User: The target is bacterial nitrogen regulatory protein P-II.

Target sequence: MDGLKLYTVKKVEIVVGGEHLKFVKTLLDDVRVSGYTIIPNVSGKGHSGFHEGHLMFNDVNTLVMVITVVPDTWVETILAGLAPLFERYSGVVFVSDVQVSRREYFGEDAKRTP

Starting nanobody sequence: QVQLQESGGGLVQPGGSLRLSCAASGFTFFAFFMSWVRQAPGEGREWVSYINVNGSTTYYADSVKGRFTIARDNVKNTLYLLMDSLKSDDTAVYYCARLYRPAGPEPADEDYAVWGQGTQVTVSS

Backbone model:
Amino acid sequence: MDGLKLYTVKKVEIVVGGEHLKFVKTLLDDVRVSGYTIIPNVSGKGHSGFHEGHLMFNDVNTLVMVITVVPDTWVETILAGLAPLFERYSGVVFVSDVQVSRREYFGEDAKRTP
Amino acid sequence: QVQLQESGGGLVQPGGSLRLSCAASGFTFFAFFMSWVRQAPGEGREWVSYINVNGSTTYYADSVKGRFTIARDNVKNTLYLLMDSLKSDDTAVYYCARLYRPAGPEPADEDYAVWGQGTQVTVSS
Repeated sequence: MDGLKLYTVKKVEIVVGGEHLKFVKTLLDDVRVSGYTIIPNVSGKGHSGFHEGHLMFNDVNTLVMVITVVPDTWVETILAGLAPLFERYSGVVFVSDVQVSRREYFGEDAKRTP
Repeated sequence: QVQLQESGGGLVQPGGSLRLSCAASGFTFFAFFMSWVRQAPGEGREWVSYINVNGSTTYYADSVKGRFTIARDNVKNTLYLLMDSLKSDDTAVYYCARLYRPAGPEPADEDYAVWGQGTQVTVSS
């Protein structure tokens, strides 16, 4: 209990077609985010119409959500990297403040020593 | 694989000009801020300039302001540094580097993500 403090960072939630998952993973790997979570088979309605969480035969044509938590100063890089994808295809990004108990896992206070 | 490769260095007389290039490969170049940093013999690294993702905003160290111009070509995945009015104090190895957005007016050490190999610039009479 003692020593747990909460620190504010940014949660980035990226919703794209499953066929774009590799693009998003590559971008996040380039950004060197500390980690990300993939939620497959997401369903929802957007301005492009309703999307099923899965198609009959594979996950490539379904929506996926990719979640990562990053310092505020990294958000612009992620958004800039997604911009060309969203110029051609449906998708959305949500950015919110979250509190974490281990700031050192999420960049700004992490010591990136050799 | 992620690479930054600088080129365009060389020997130049005081008052001369050089254009440095940094070819980027293996990552999403247009998503990142980019920077030039230099290191003179026996000295620490000195930040020179950085540029935002689309090139609309540029920043310079006071020591080079008005003489150096940073630019980028997101189609060719290339960063540039145009150096005019070169002085002997500009002699250094010049590195390009990939940045996250700096929180302050000058990048902190933790803002740098990937470094190039460097190109030597020598300004001597």

The structures and binding effects here are all computed, and confirming them would take experiments.

In the first trial, does the binder substitution Tyr100Val tend to improve or spoil binding?

Model: It is predicted to spoil it. Tyr100, in CDR3, rests against target Trp74 and hydrogen-bonds to the backbone of target Val31. Valine probably cannot replace either contact, being short and lacking a hydroxyl, though the variant has no reliable pose to inspect. The starting nanobody remains the working design.

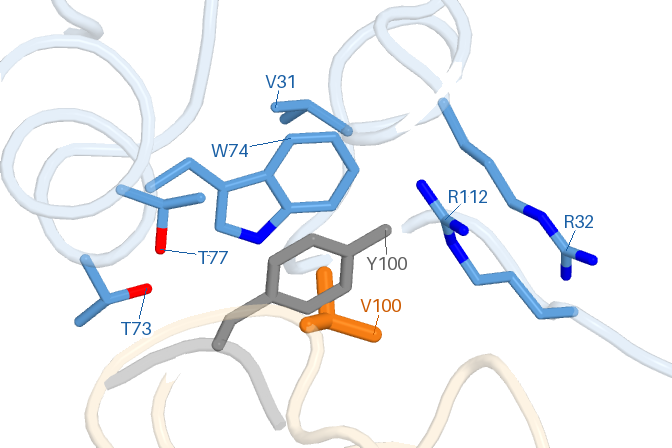
Tyr100Val overlaid on the earlier pose, with the old side chain gray, the new one orange and target residues, including Val31 and Trp74, blue. Here and below, any dashes link polar atoms that lie close in one sampled model; the text goes by what most predictions agree on, which may be fewer bonds.

User: Choose one label for Phe30Tyr with Phe33Arg: beneficial, detrimental or neutral.

Model: Detrimental, by prediction. In CDR1, Phe30 lies against target Gly81 and Pro84, and Phe33 against target Glu76. Arginine might seem a good partner for that glutamate, but the variant's placement is too uncertain to show a salt bridge, and neither substitution can be blamed alone.

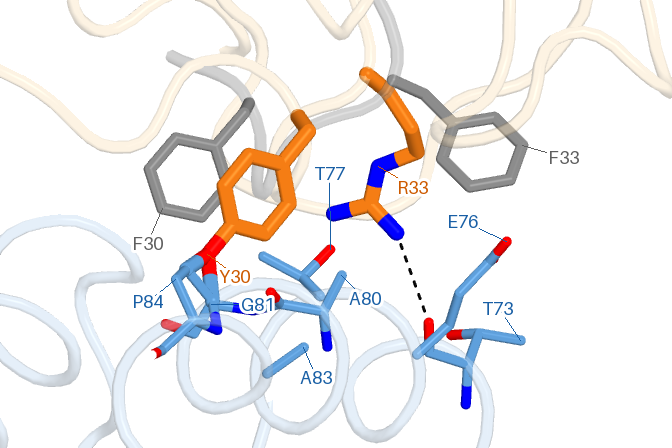
Phe30Tyr and Phe33Arg, with target Glu76, Gly81 and Pro84.

User: Is the interaction likely to be reinforced by Tyr100Glu?

Model: No, it is expected to be undermined. Glutamate replaces the aromatic ring beside target Trp74 with a charge that is costly to bury. Target Arg32 nearby apparently does not compensate, although the new contacts are unresolved.

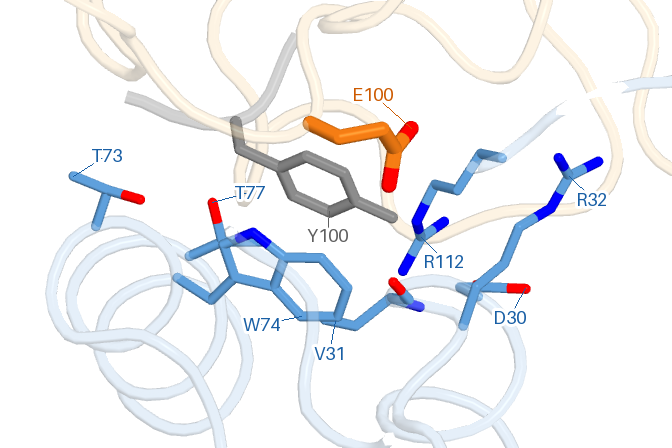
Tyr100Glu overlaid on the earlier pose, with target Val31, Arg32 and Trp74.

User: Do Phe32Pro and Tyr100Phe together improve or spoil binding?

Model: They spoil predicted binding. Binder Phe32 covers target Asp30, Val31 and Thr77, and proline removes its ring while constraining the CDR1 backbone. Phenylalanine at 100 keeps a ring but lacks the hydroxyl for bonding to target Val31. Either loss could matter, and no dependable pose emerges.

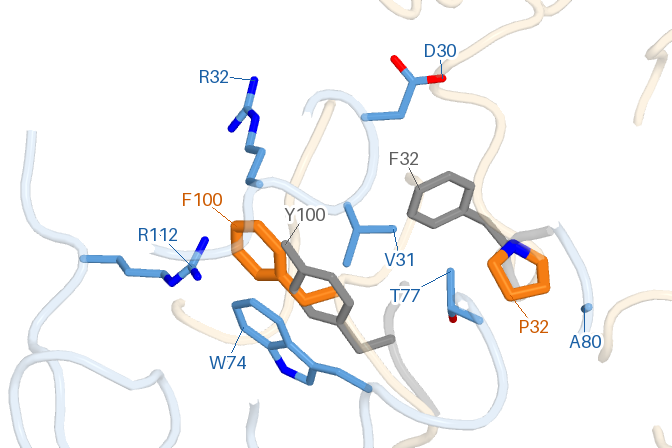
Phe32Pro and Tyr100Phe overlaid on the earlier pose, with target Asp30, Val31, Trp74 and Thr77.

User: Is Phe33Pro beneficial, detrimental or neutral?

Model: About neutral in the predictions. The proline's contacts are uncertain, but the result suggests that the phenylalanine ring gains little from lying against charged target Glu76. The working design stays unchanged.

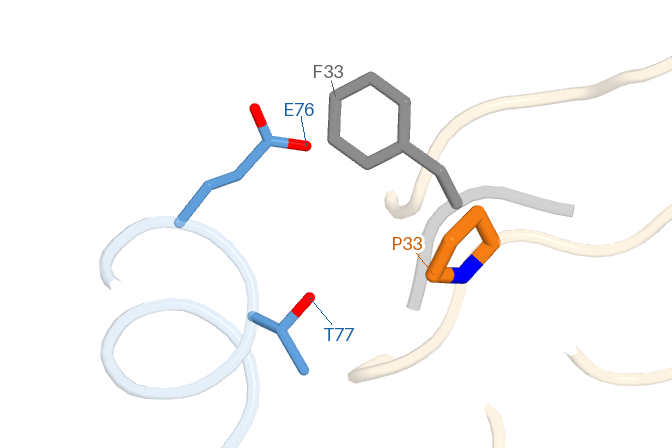
Phe33Pro, with target Glu76 and Thr77.

User: Is Arg101Thr likely to reinforce the interaction?

Model: No, the computed interaction weakens. Arg101, in CDR3, forms salt bridges with target Asp72 and Glu76 and lies along target Thr73, their backbones hydrogen-bonded. Short, uncharged threonine cannot form those bridges, a plausible cause, though where it sits is unclear.

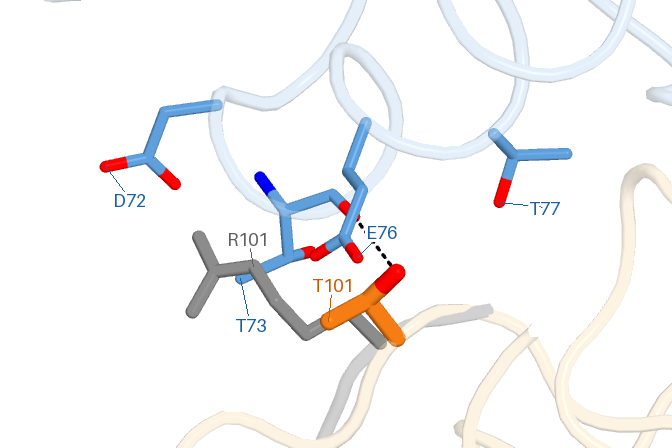
Arg101Thr, with target Asp72, Thr73 and Glu76.

User: Does the trial of Phe27Trp with Phe32Leu improve or spoil binding?

Model: It is expected to spoil it. Binder Phe27 only grazes target Asp30, while Phe32 sits against target Asp30, Val31 and Thr77. Tryptophan may crowd CDR1, or leucine may cover that patch less well. Without a trustworthy pose, both remain guesses.

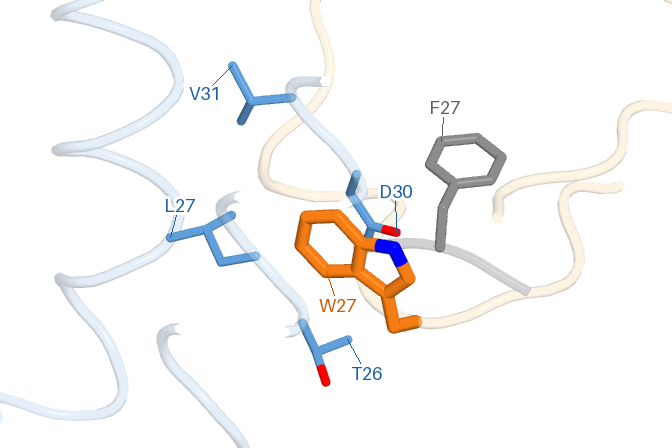
Phe27Trp overlaid on the earlier pose, with target Thr26, Leu27 and Asp30.

User: Which label fits Tyr100Asp with Arg101His: beneficial, detrimental or neutral?

Model: Detrimental, as modelled. Aspartate removes the ring against target Trp74, and histidine, shorter than arginine and mostly uncharged, is a poor salt-bridge partner for target Asp72 and Glu76. The new contacts cannot be assigned, nor the effects separated.

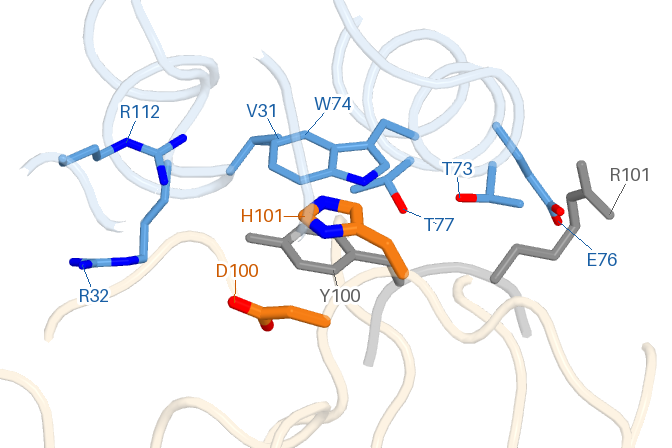
Tyr100Asp and Arg101His, with target Val31, Trp74 and Glu76.

User: Is the interaction likely to be reinforced by Thr28Ile with Phe33Pro?

Model: Yes, it is predicted to be reinforced, and this becomes the working design. Thr28, in CDR1, hydrogen-bonds to target Asp30 through backbone and side chain, whereas Ile28 settles against target Phe23 and Gly81. Pro33 just brushes target Thr77. The pose shifts, bringing binder Pro102 onto target Glu76 and taking binder Val53 off target Ala80. Since Phe33Pro alone is about neutral, hydrophobic packing at 28 probably drives the gain, perhaps helped by the proline.

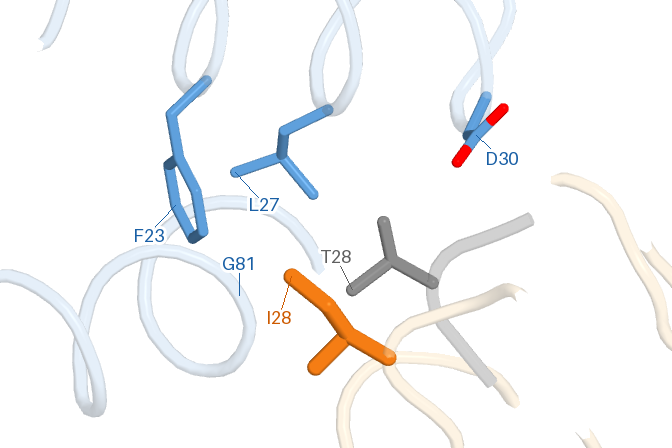
Thr28Ile, with target Phe23, Leu27, Asp30 and Gly81.

User: On that design, do Tyr100Gln and Pro102Gln improve or spoil binding?

Model: They spoil it in the predictions. In the shifted pose, Tyr100 lies against target Val31 and Arg32 and hydrogen-bonds to the latter. Gln100 still touches Arg32 and bonds to the backbones of target Asp30 and Val31. Gln102 keeps proline's contact with target Glu76 but loses Thr73.

CDR1 also adjusts: Ile28 leaves target Gly81 for Thr26, Leu27 and Asp30, binder Phe30 loses target Ala80, and binder Ala31 loses its backbone bond to target Thr77. The new hydrogen bonds apparently do not repay these losses.

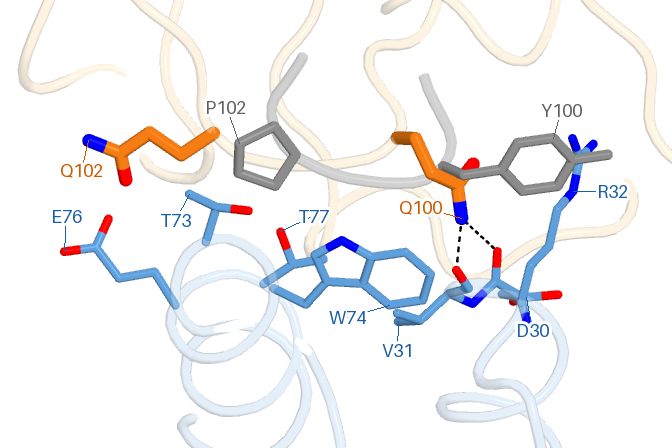
Tyr100Gln and Pro102Gln, with target Val31, Arg32, Thr73 and Glu76.

User: Choose a label for Tyr100Gln with Arg101Lys: beneficial, detrimental or neutral.

Model: Strongly detrimental, by prediction. In the working design, Arg101 rests on target Val31 and Trp74. Lysine keeps the charge but lacks the flat guanidinium group that may suit that surface, while glutamine removes the neighbouring tyrosine ring. No clear pose emerges, and either could be responsible.

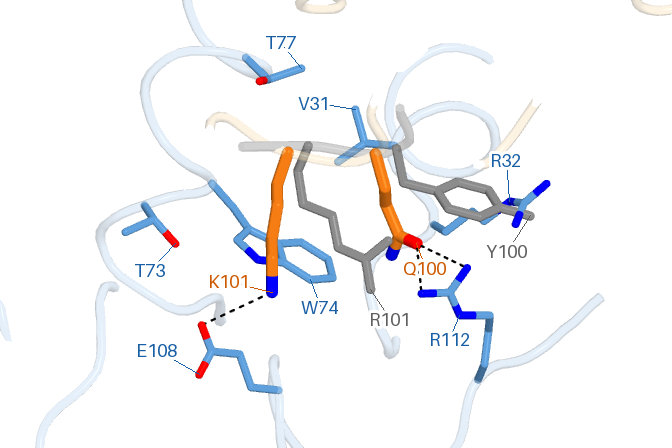
Tyr100Gln and Arg101Lys, with target Val31, Arg32 and Trp74.

User: Are Tyr100Arg and Pro102Ala likely to reinforce the interaction?

Model: No, they are expected to undermine it severely. Arginine would put a positive charge where tyrosine meets target Arg32, and alanine could loosen CDR3 where proline fits against target Thr73 and Glu76. Both are inferences, since the variant cannot be placed reliably.

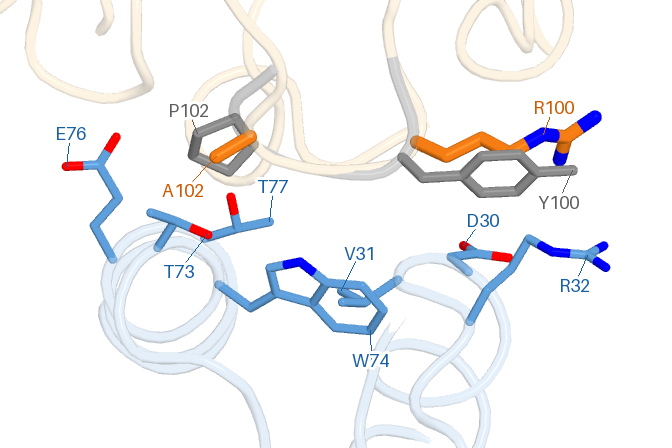
Tyr100Arg and Pro102Ala, with target Arg32, Thr73 and Glu76.

User: Does Ile28Leu with Phe30Tyr tend to improve or spoil binding?

Model: It improves predicted binding, and both substitutions enter the working design. Leu28 keeps the contact with target Phe23 but gives up Gly81. Tyr30 retains phenylalanine's contacts with target Ala80 and Pro84, and also touches Gly81 and hydrogen-bonds to its backbone. The pair may fit this helical surface better, but the trial isolates neither change.

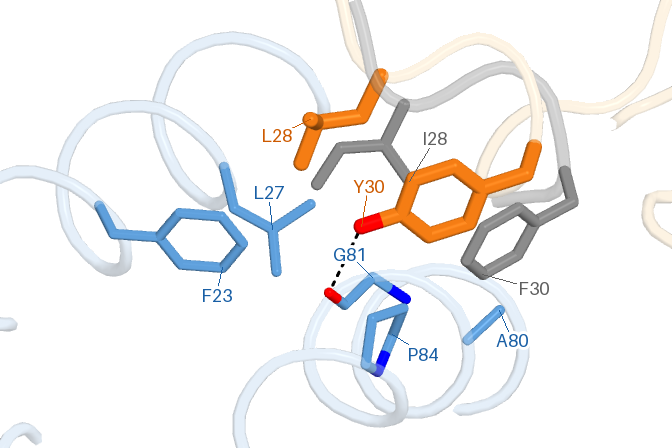
Ile28Leu and Phe30Tyr, with target Phe23, Ala80, Gly81 and Pro84.

User: Is Ala31Leu with Arg101Tyr beneficial, detrimental or neutral?

Model: Highly detrimental, as computed. Binder Ala31 bonds through its backbone to target Thr77, where leucine may be too bulky. Arg101 bonds to the backbone of target Val31 and leans on Val31 and Trp74, an arrangement a rigid tyrosine may not reproduce. The variant's own contacts are undetermined.

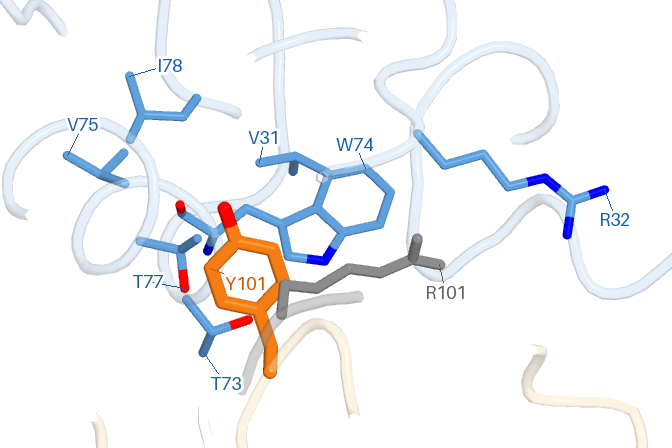
Arg101Tyr overlaid on the earlier pose, with target Val31, Trp74 and Thr77.

User: Would Phe27His with Tyr30Phe reinforce the interaction?

Model: No, the modelled interaction is far weaker. Phe27 skims target Asp30, and His27 makes no lasting target contact. Phe30 keeps target Pro84 but loses Ala80 and Gly81, including the hydrogen bond. Those losses may matter, or Phe27 may support the shape of CDR1; the trial cannot distinguish these.

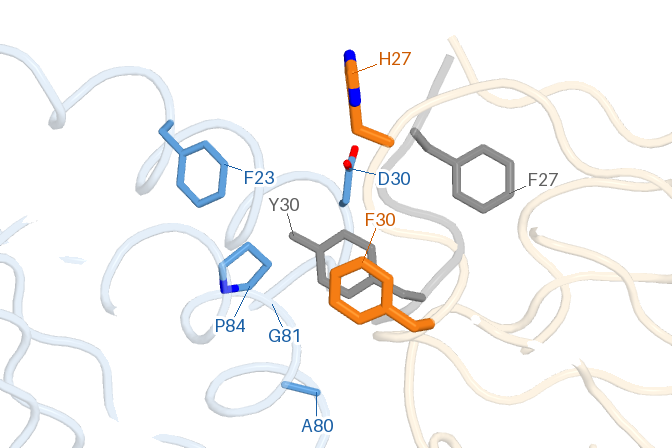
Phe27His and Tyr30Phe, with target Asp30, Ala80, Gly81 and Pro84.

User: Do Phe32Lys and Asn52Leu improve or spoil binding?

Model: They are predicted to spoil it badly. A flexible, charged lysine replaces the ring covering target Asp30, Val31 and Thr77, while Asn52, in CDR2, hardly reaches target Glu76. Losing the ring is a plausible cause, but no settled pose emerges and Leu52 may contribute.

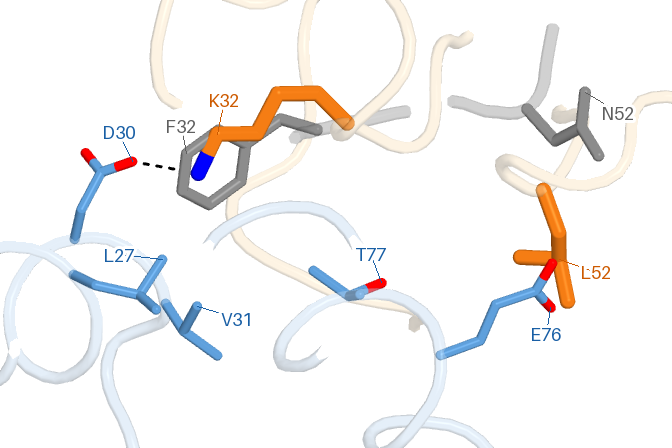
Phe32Lys and Asn52Leu, with target Asp30, Val31, Glu76 and Thr77.

User: Choose one label for Tyr30Val: beneficial, detrimental or neutral.

Model: Beneficial in the predictions, so it joins the working design. Val30 touches only target Pro84, giving up tyrosine's contacts with Ala80 and Gly81. Meanwhile binder Leu28 gains target Gly81, and binder Val53 gains target Thr77. The tyrosine's hydrogen bond thus appears dispensable, and a smaller side chain may let other residues settle closer.

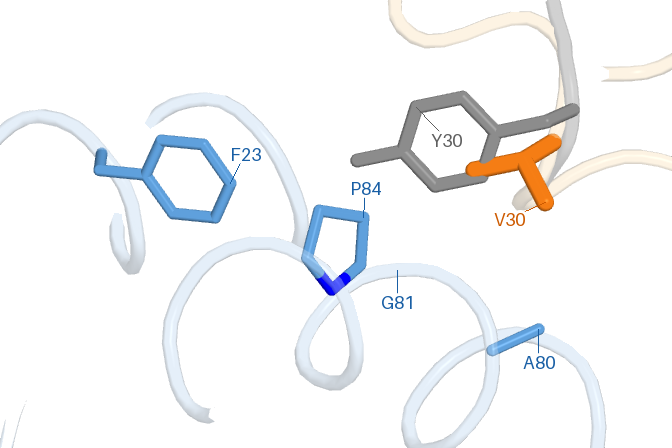
Tyr30Val, with target Phe23, Ala80, Gly81 and Pro84.

User: Is the interaction likely to be reinforced by Phe27Leu with Tyr100Met?

Model: No, it is expected to be greatly undermined. Methionine lacks the ring and hydroxyl that Tyr100 presents to target Val31 and Arg32. Phe27 has only a marginal contact with target Asp30, so any cost there may come from loop shape. The new geometry is too uncertain to say more.

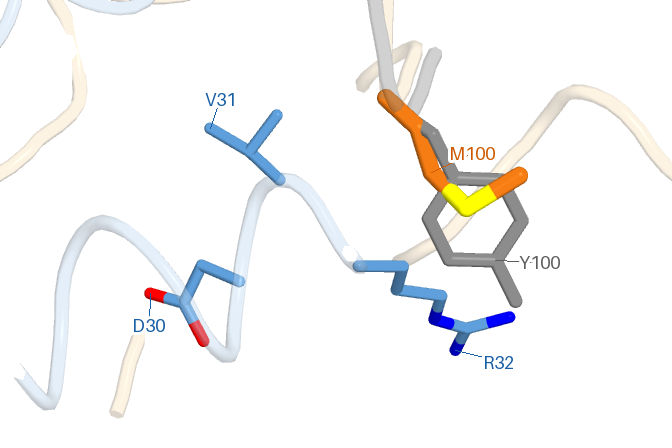
Tyr100Met, with target Asp30, Val31 and Arg32.

User: Which design ranks best overall, and what does this target want from a binder?

Model: The best carries Thr28Leu, Phe30Val and Phe33Pro relative to the start. It is predicted to bind far better, with a confidently modelled interface.

Its sequence is: QVQLQESGGGLVQPGGSLRLSCAASGFLFVAFPMSWVRQAPGEGREWVSYINVNGSTTYYADSVKGRFTIARDNVKNTLYLLMDSLKSDDTAVYYCARLYRPAGPEPADEDYAVWGQGTQVTVSS

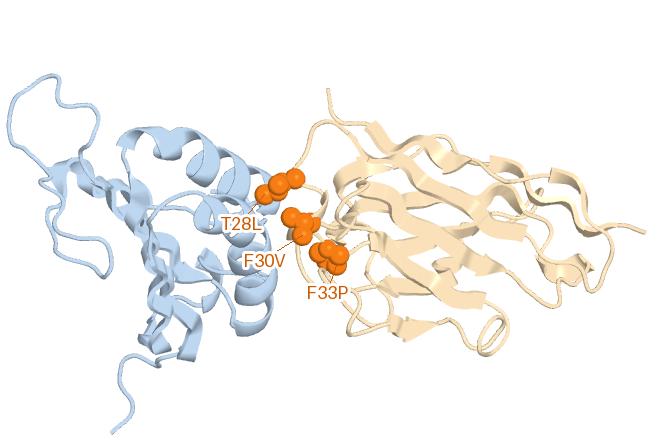
The whole final complex, with the target pale blue, the binder pale orange and the side chains that differ from the start as orange spheres.

In CDR1, the predictions favor aliphatic side chains against the target's helices: Leu28 on target Phe23 and Gly81, and compact Val30 on target Pro84. They also favor keeping small Ala31, backbone-bonded to target Thr77, and aromatic Phe32 on target Asp30 and Val31. Binder position 33 tolerates proline, and Val53 in CDR2 adds packing against target Thr77 and Ala80.

In CDR3, they favor Tyr100 for packing and hydrogen bonding at target Arg32, Arg101 for lying on target Trp74 while bonding to the backbones of Val31 and Arg32, and Pro102 against target Thr73, Glu76 and Thr77. Binder Arg98 bonds to the backbone of target Asp30, and binder Glu110 touches target Lys111, though no trial tests either.

The predictions argue most consistently against replacing Tyr100 or Arg101. They also discourage changing binder Phe27, Ala31, Phe32, Asn52 or Pro102, though that evidence comes only from paired substitutions.